A tryptophan in a surface loop marks this site on the pathogenicity locus protein of Bacillus weihaiensis, beside helices bearing arginine and lysine. The binder was a nanobody of 121 residues. No experimental measurements were used; all structures and binding effects were computational predictions.

Target sequence: MKNKTPKLPLSQEQKSLLRKKKMKICDIHRLHIEEIQEIFSLTIEEAKTLKGLASFQAIPSIGYELAYKMVHLLGFYRVDQLRMKKWPDVFQQLEQTLGCWTDSCVEDQIICIIHHVNNPDSEKVWYDFTQERKEYRMKHGYPDTRPTMPWYEK

Starting nanobody: QVQLVESGGGLVQAGGSLRLSCAASGFNFRVWRMEWYRQAPGKEREGVAYMSNDGHGTRYADSVKGRFTISRDNAKNTVYLQMNSLKPEDTAVYYCNVEVETPRRGSEDYWGQGTQVTVSA

Numbering runs sequentially along each chain, without an antibody scheme. At the start, the binder's CDR1 residues Val31 and Trp32 lay against an aromatic patch formed by target Trp101, Trp151 and Tyr152. In CDR3, binder Glu99 and Asp109 formed salt bridges with target Lys134. Each trial altered the best design so far, called the baseline, and was compared with it.

## Trial 1: D54S + E101D + G106P

The D54S + E101D + G106P variant was predicted to be a stronger binder than the baseline. Binder Asp101 kept the glutamate's hydrogen bonds to target Ser104, and its shorter side chain may have eased repulsion from target Asp103. Binder Gly106 had only grazed target Tyr142, whereas proline rested against target Arg137 and Met138. CDR2 position 54 made no steady contact in either form, and binder Thr102 gained a backbone hydrogen bond to target Arg146. All three substitutions were carried forward, their separate contributions unknown.

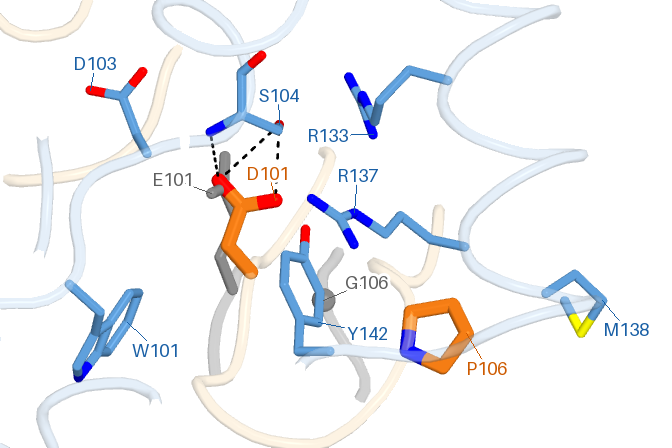
E101D + G106P near target Asp103, Ser104, Arg137 and Met138, with old side chains gray, new ones orange and target residues blue. Here and below, any dashes link polar atoms that lie close in one sampled model; the description keeps to bonds found in a majority of the models.

## Trial 2: R104L

With R104L, predicted binding went down. Binder Arg104, in CDR3, had brushed target Tyr142, Asp144 and Thr148; leucine made no steady contact, although binder Trp32 now reached target Asp103. Such faint contacts explained little, but a positive charge near target Asp144 may have been useful. The arginine stayed.

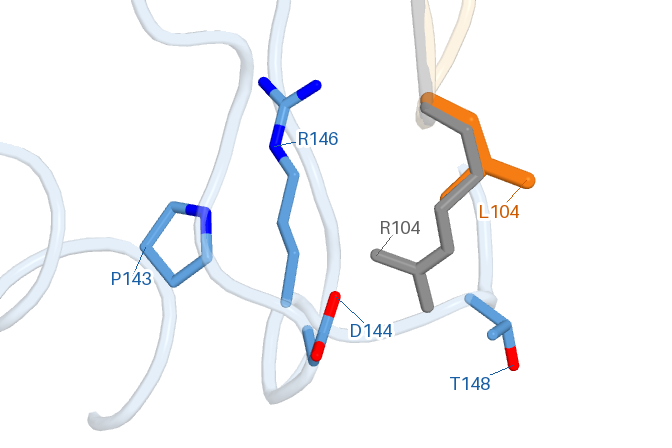
R104L near target Pro143, Asp144, Arg146 and Thr148.

## Trial 3: P103F + P106I

Relative to the baseline, P103F + P106I made the predicted interaction much weaker, and the binder could not be placed reliably. Binder Pro103 had lain against target Trp101 while its backbone hydrogen-bonded to target Arg146; binder Pro106 had met target Arg137 and Met138. Replacing both rigid rings with larger side chains may have disturbed the shape of CDR3. Neither substitution was kept.

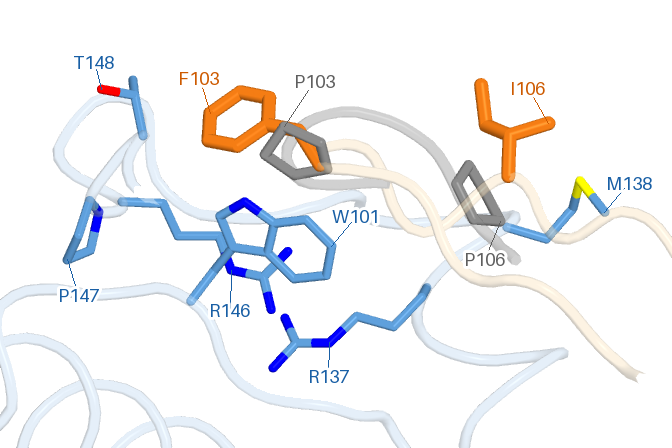
P103F + P106I near target Trp101, Arg137, Met138 and Arg146.

## Trial 4: N53G + E99R

The N53G + E99R variant was set against the baseline, and its computed binding was far inferior, with no dependable bound arrangement. Binder Asn53 had barely reached target Trp151, but binder Glu99 had formed a salt bridge with target Arg133. Putting a positive charge beside target Arg133 and Lys134 was the likelier cause, though it was not tested alone. The pair was discarded.

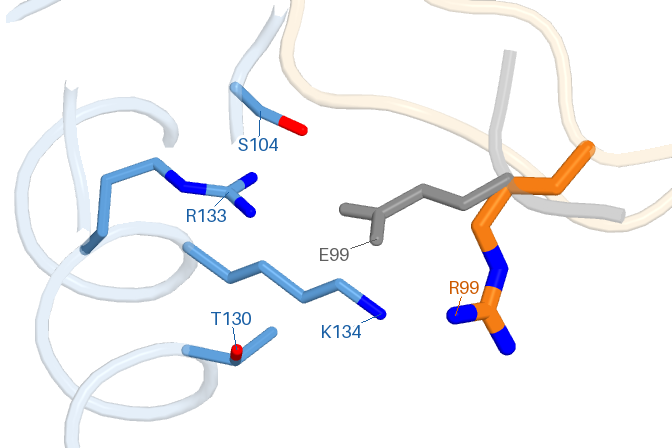
E99R near target Arg133 and Lys134.

## Trial 5: E99Q + D101K

For E99Q + D101K, the predicted verdict was strongly unfavorable, and the binder's placement was again uncertain. Glutamine removed the charge that paired binder Glu99 with target Arg133, while lysine replaced the carboxylate that hydrogen-bonded to target Ser104. Together they made CDR3 more positive opposite a basic surface, which probably repelled it. Both acids were retained.

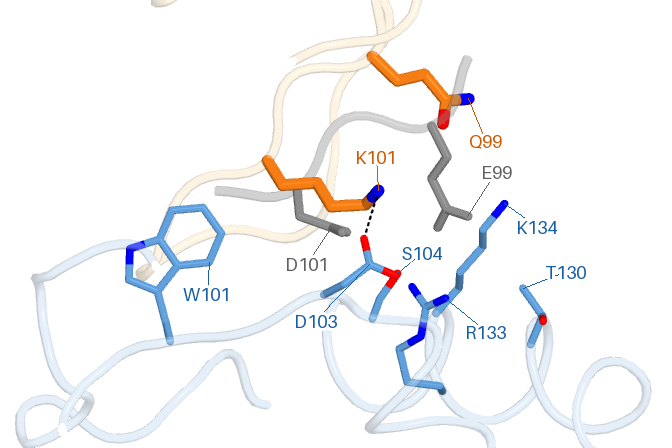
E99Q + D101K near target Ser104, Arg133 and Lys134.

## Trial 6: T102R

The T102R variant was expected to bind more strongly than the baseline. Binder position 102, in CDR3, made the same backbone hydrogen bond to target Arg146 before and after, so the contacts did not explain the gain. Arg102 entered the baseline.

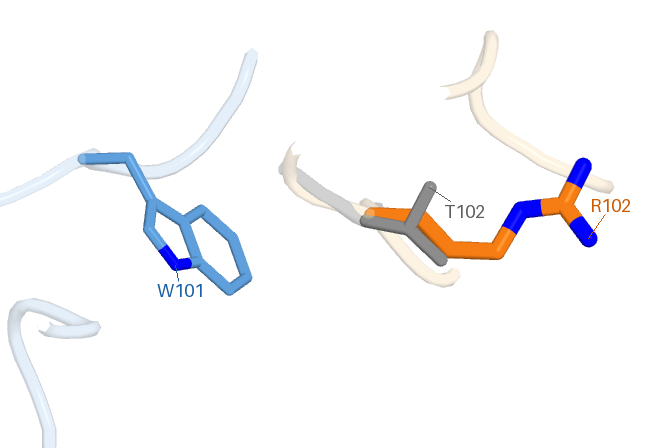
T102R near target Trp101.

## Trial 7: Y50H + D101F

With Y50H + D101F, modelled binding fell. In CDR2, binder Tyr50 had rested on target Trp126, which histidine hardly reached. Binder Phe101 lay against target Trp101, Ser104 and Arg133 but could not make the aspartate's hydrogen bonds to target Ser104. Binder Arg104 also lost a hydrogen bond to the backbone of target Pro143. Nonpolar packing seemed a poor exchange for these bonds, and the pair was dropped.

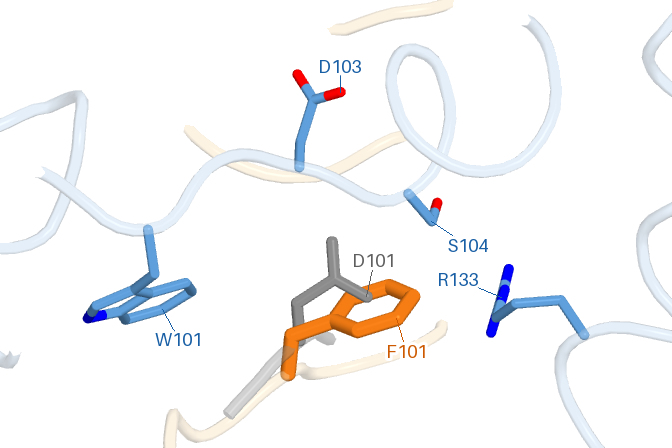
D101F near target Trp101, Asp103, Ser104 and Arg133.

## Trial 8: S52F + N53P

Compared with the baseline, S52F + N53P strengthened the predicted interaction. Binder Ser52 had made no steady contact, whereas phenylalanine nestled against target Cys105, Trp126 and Tyr127, a surface suited to an aromatic ring. Binder Pro53 exchanged the asparagine's faint touch on target Trp151 for packing against target Cys105.

Elsewhere, binder Arg33 gained a salt bridge with target Asp108 and a hydrogen bond to target Thr130. Binder His56 hydrogen-bonded to target Asp103, while binder Tyr50 left target Trp126. Both substitutions were carried forward.

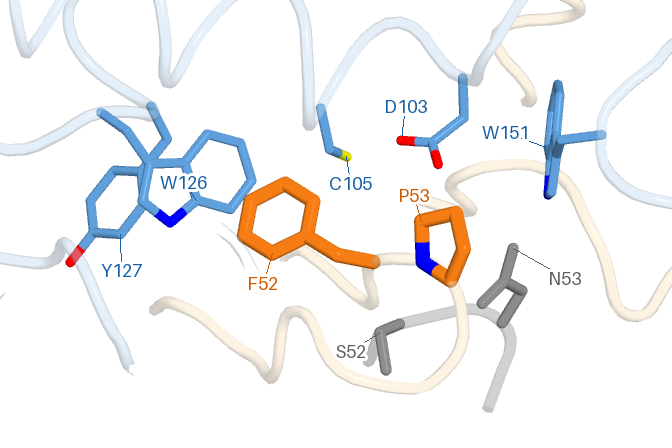
S52F + N53P near target Cys105, Trp126, Tyr127 and Trp151.

## Trial 9: R104S + D109N

When R104S + D109N was set against the baseline, its predicted binding was inferior. Binder Arg104 had lain along target Arg146 and hydrogen-bonded to its backbone; serine made no steady contact. Neutral Asn109 gave up the binder's salt bridge from that position to target Lys134, and binder Pro106 slipped off target Arg137. Either substitution could have been responsible, and neither was kept.

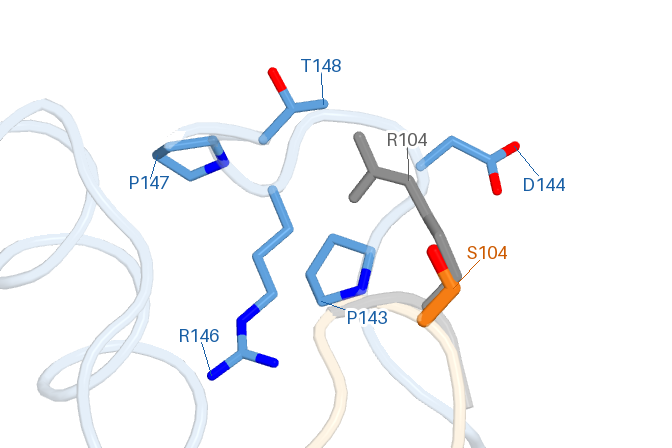
R104S near target Asp144, Arg146 and Thr148.

## Trial 10: P53N + P106A

The computed verdict on P53N + P106A was neutral. Restoring binder Asn53 lost the contact with target Cys105, while binder Ala106 met target Arg137 and Met138 as proline had. Neither proline seemed essential, which pointed to Phe52 as the likelier source of the gain in trial 8. The baseline stood.

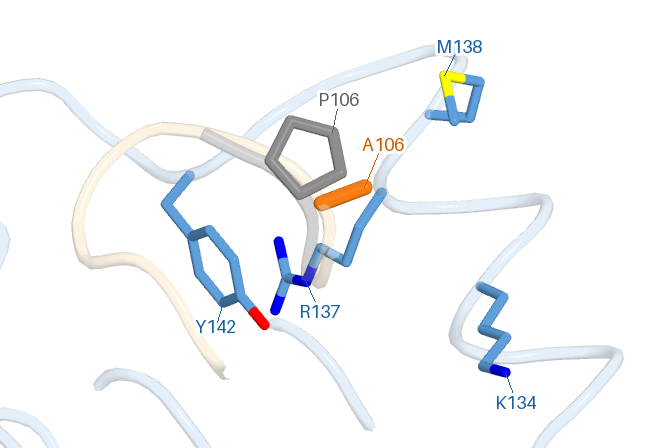
P106A near target Arg137 and Met138.

## Trial 11: S107R

The S107R variant was predicted to be a far weaker binder than the baseline. Binder Ser107, in CDR3, had hydrogen-bonded to target Arg133. Arginine formed a salt bridge with target Glu107 and hydrogen bonds to target Thr102 and Tyr142, but brought its charge close to target Arg133 and Arg146.

Although binder Arg33 and Pro53 gained packing, binder Trp32 lost target Trp101 and Tyr152, and binder Glu99 lost its salt bridge to target Lys134. The long, positive side chain apparently shifted the interface at a cost its new bonds could not repay. Serine stayed.

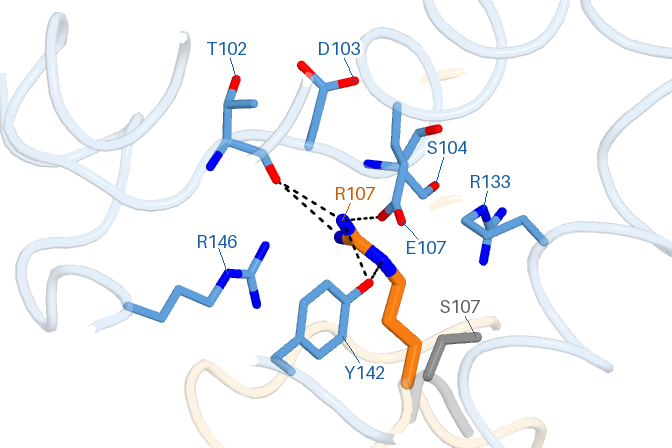
S107R near target Glu107, Arg133, Tyr142 and Arg146.

## Trial 12: E99M + D101Y

With E99M + D101Y, predicted binding declined. Binder Met99 lay against target Thr130 and Lys134 but lacked the glutamate's salt bridges to target Arg133 and Lys134. Binder Tyr101 traded hydrogen bonds with target Ser104 for others with target Glu107, Tyr142 and Arg146. Binder Ser54 reached target Trp151, while binder Trp32 lost target Tyr152. Broader contact evidently did not make up for the two acids, and the pair was discarded.

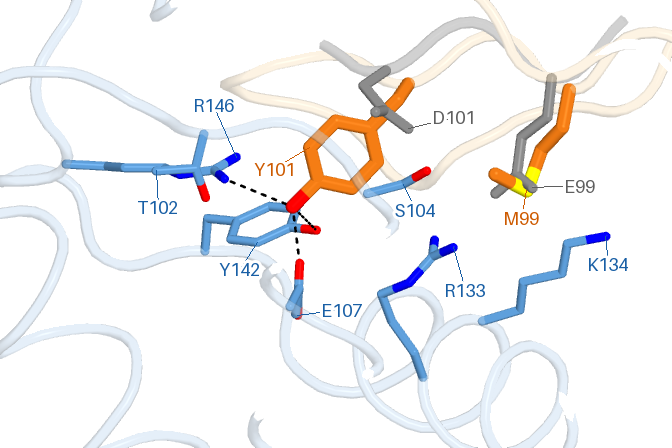
E99M + D101Y near target Ser104, Glu107, Arg133, Lys134, Tyr142 and Arg146.

## Trial 13: F52Y + R102L

Relative to the baseline, F52Y + R102L made the modelled interaction neither clearly stronger nor weaker. Binder Tyr52 kept target Cys105 and Trp126 but lost Tyr127, and its hydroxyl found no partner on the target. Binder Leu102 preserved the backbone hydrogen bond to target Arg146. Neither substitution was adopted.

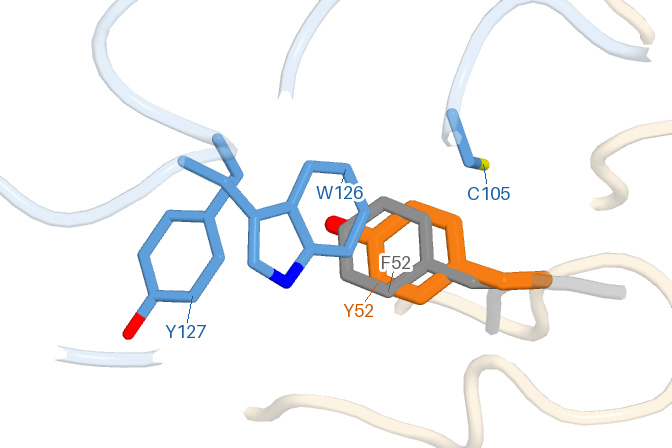
F52Y near target Cys105, Trp126 and Tyr127.

## Trial 14: R102Y

The R102Y variant was set against the baseline, and its predicted binding was essentially indistinguishable. The backbone hydrogen bond from binder position 102 to target Arg146 persisted. Since tyrosine served about as well, positive charge was unlikely to explain arginine's advantage over threonine. Arg102 remained.

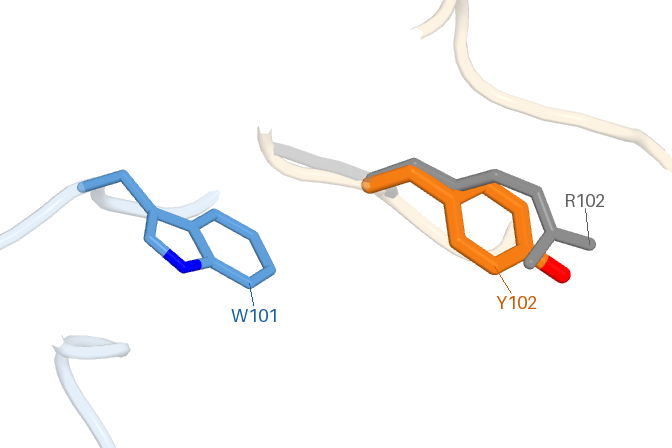
R102Y near target Trp101.

## Trial 15: R104Y

For R104Y, the predicted verdict was unfavorable. Binder Tyr104 kept a hydrogen bond to the backbone of target Arg146, but packed against target Thr148 instead of Arg146. That bond alone therefore seemed insufficient. Like leucine and serine, tyrosine lacked the arginine's charge and flexible reach, and it was not kept.

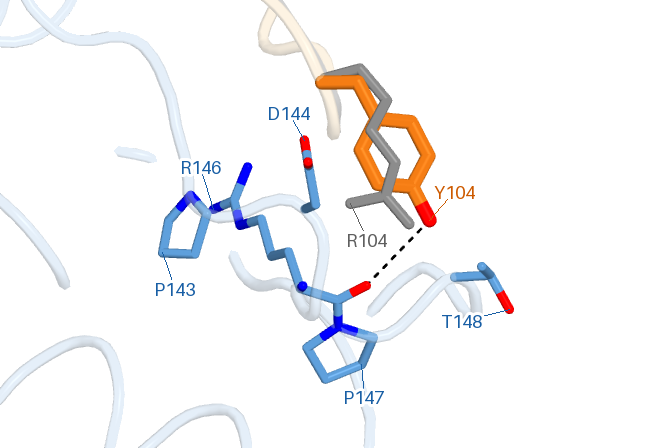
R104Y near target Asp144, Arg146 and Thr148.

## Trial 16: Y50G + P106V

The Y50G + P106V variant was computed to be a stronger binder than the baseline. Binder Val106 kept the contacts with target Arg137 and Met138 and added Lys134, plausibly fitting against the nonpolar stretches of these long side chains. Binder position 50 made no steady contact before or after, but removing its ring may have let CDR2 settle, since binder Pro53 gained target Asp103 and Trp151. Both substitutions were carried forward.

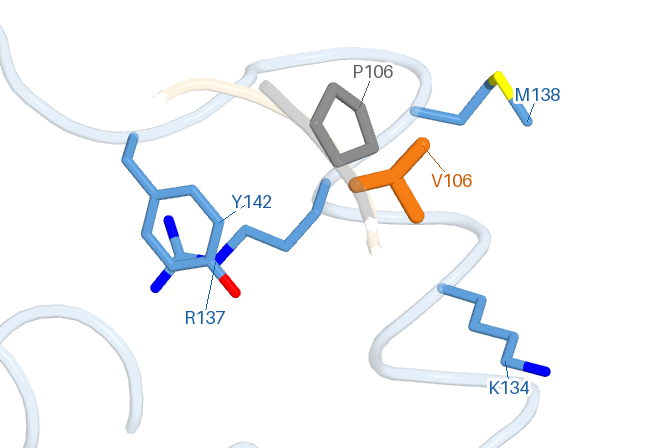
P106V near target Lys134, Arg137 and Met138.

## Trial 17: V100I + V106P

With V100I + V106P, predicted binding stayed about level. Binder position 100, in CDR3, made no steady contact with either side chain. Binder Pro106 kept target Met138 but lost Lys134 and Arg137, suggesting that valine's wider contact mattered little. The baseline was unchanged.

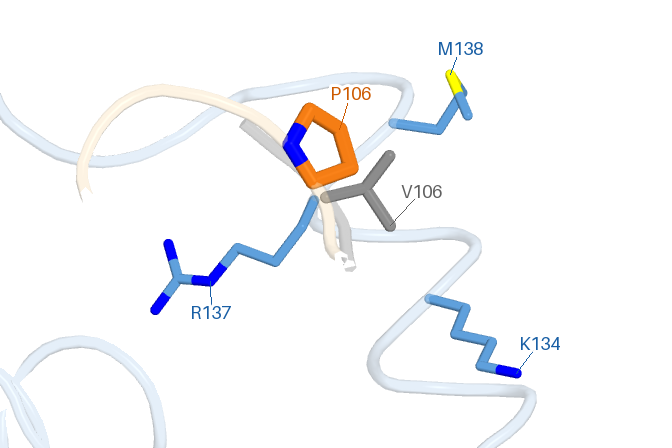
V106P near target Lys134, Arg137 and Met138.

## Trial 18: M51L + V106P

Against the baseline, M51L + V106P left the predicted interaction much the same. Binder position 51, in CDR2, stayed clear of the target, and binder Pro106 met target Arg137 and Met138 but not Lys134. Binder Pro53 lost target Asp103 and Trp151, while binder Ser54 gained the latter. Proline had now twice replaced valine without clear cost, hinting that Y50G mattered in trial 16, though neither reversal was made alone. The pair was not adopted.

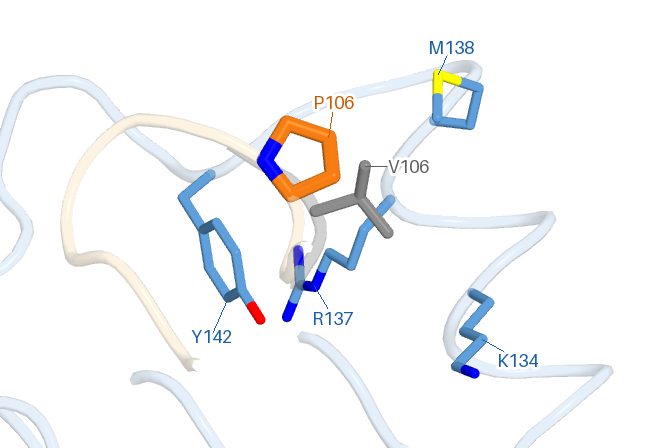
V106P near target Lys134, Arg137, Met138 and Tyr142.

## The final design

The best design came from trial 16 and carried Y50G + S52F + N53P + D54S + E101D + T102R + G106V. It was predicted to bind far more strongly than the starting nanobody, with a confidently modelled interface.

Final sequence: QVQLVESGGGLVQAGGSLRLSCAASGFNFRVWRMEWYRQAPGKEREGVAGMFPSGHGTRYADSVKGRFTISRDNAKNTVYLQMNSLKPEDTAVYYCNVEVDRPRRVSEDYWGQGTQVTVSA

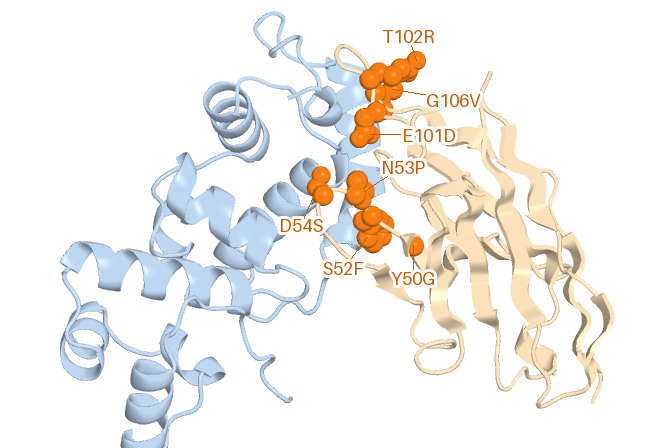
The final complex, with the target pale blue, the binder pale orange and side chains that differ from the start as orange spheres.

The predictions favored an acidic CDR3 opposite the target's basic helix: binder Glu99 paired with target Arg133 and Lys134, Asp109 paired with target Lys134, and a small, polar Ser107 bonded to target Arg133. They also favored a short acid at binder position 101 for target Ser104, and arginine at 104, which outperformed both single replacements.

Nonpolar packing came from binder Val31, Trp32 and Pro103 on the patch around target Trp101, Trp151 and Tyr152, and from an aromatic ring at binder position 52 against target Cys105 and Trp126. Binder Arg33 added a salt bridge to target Asp108. Binder position 106 accepted valine, proline or alanine against target Met138, position 102 accepted arginine, leucine or tyrosine, and position 50 needed no side chain once Phe52 was present.

The predictions argued most clearly against arginine at binder position 107. From combined substitutions, they also disfavored removing or reversing the negative charges at 99, 101 and 109, placing aromatic rings at 101, and enlarging 103 and 106 together.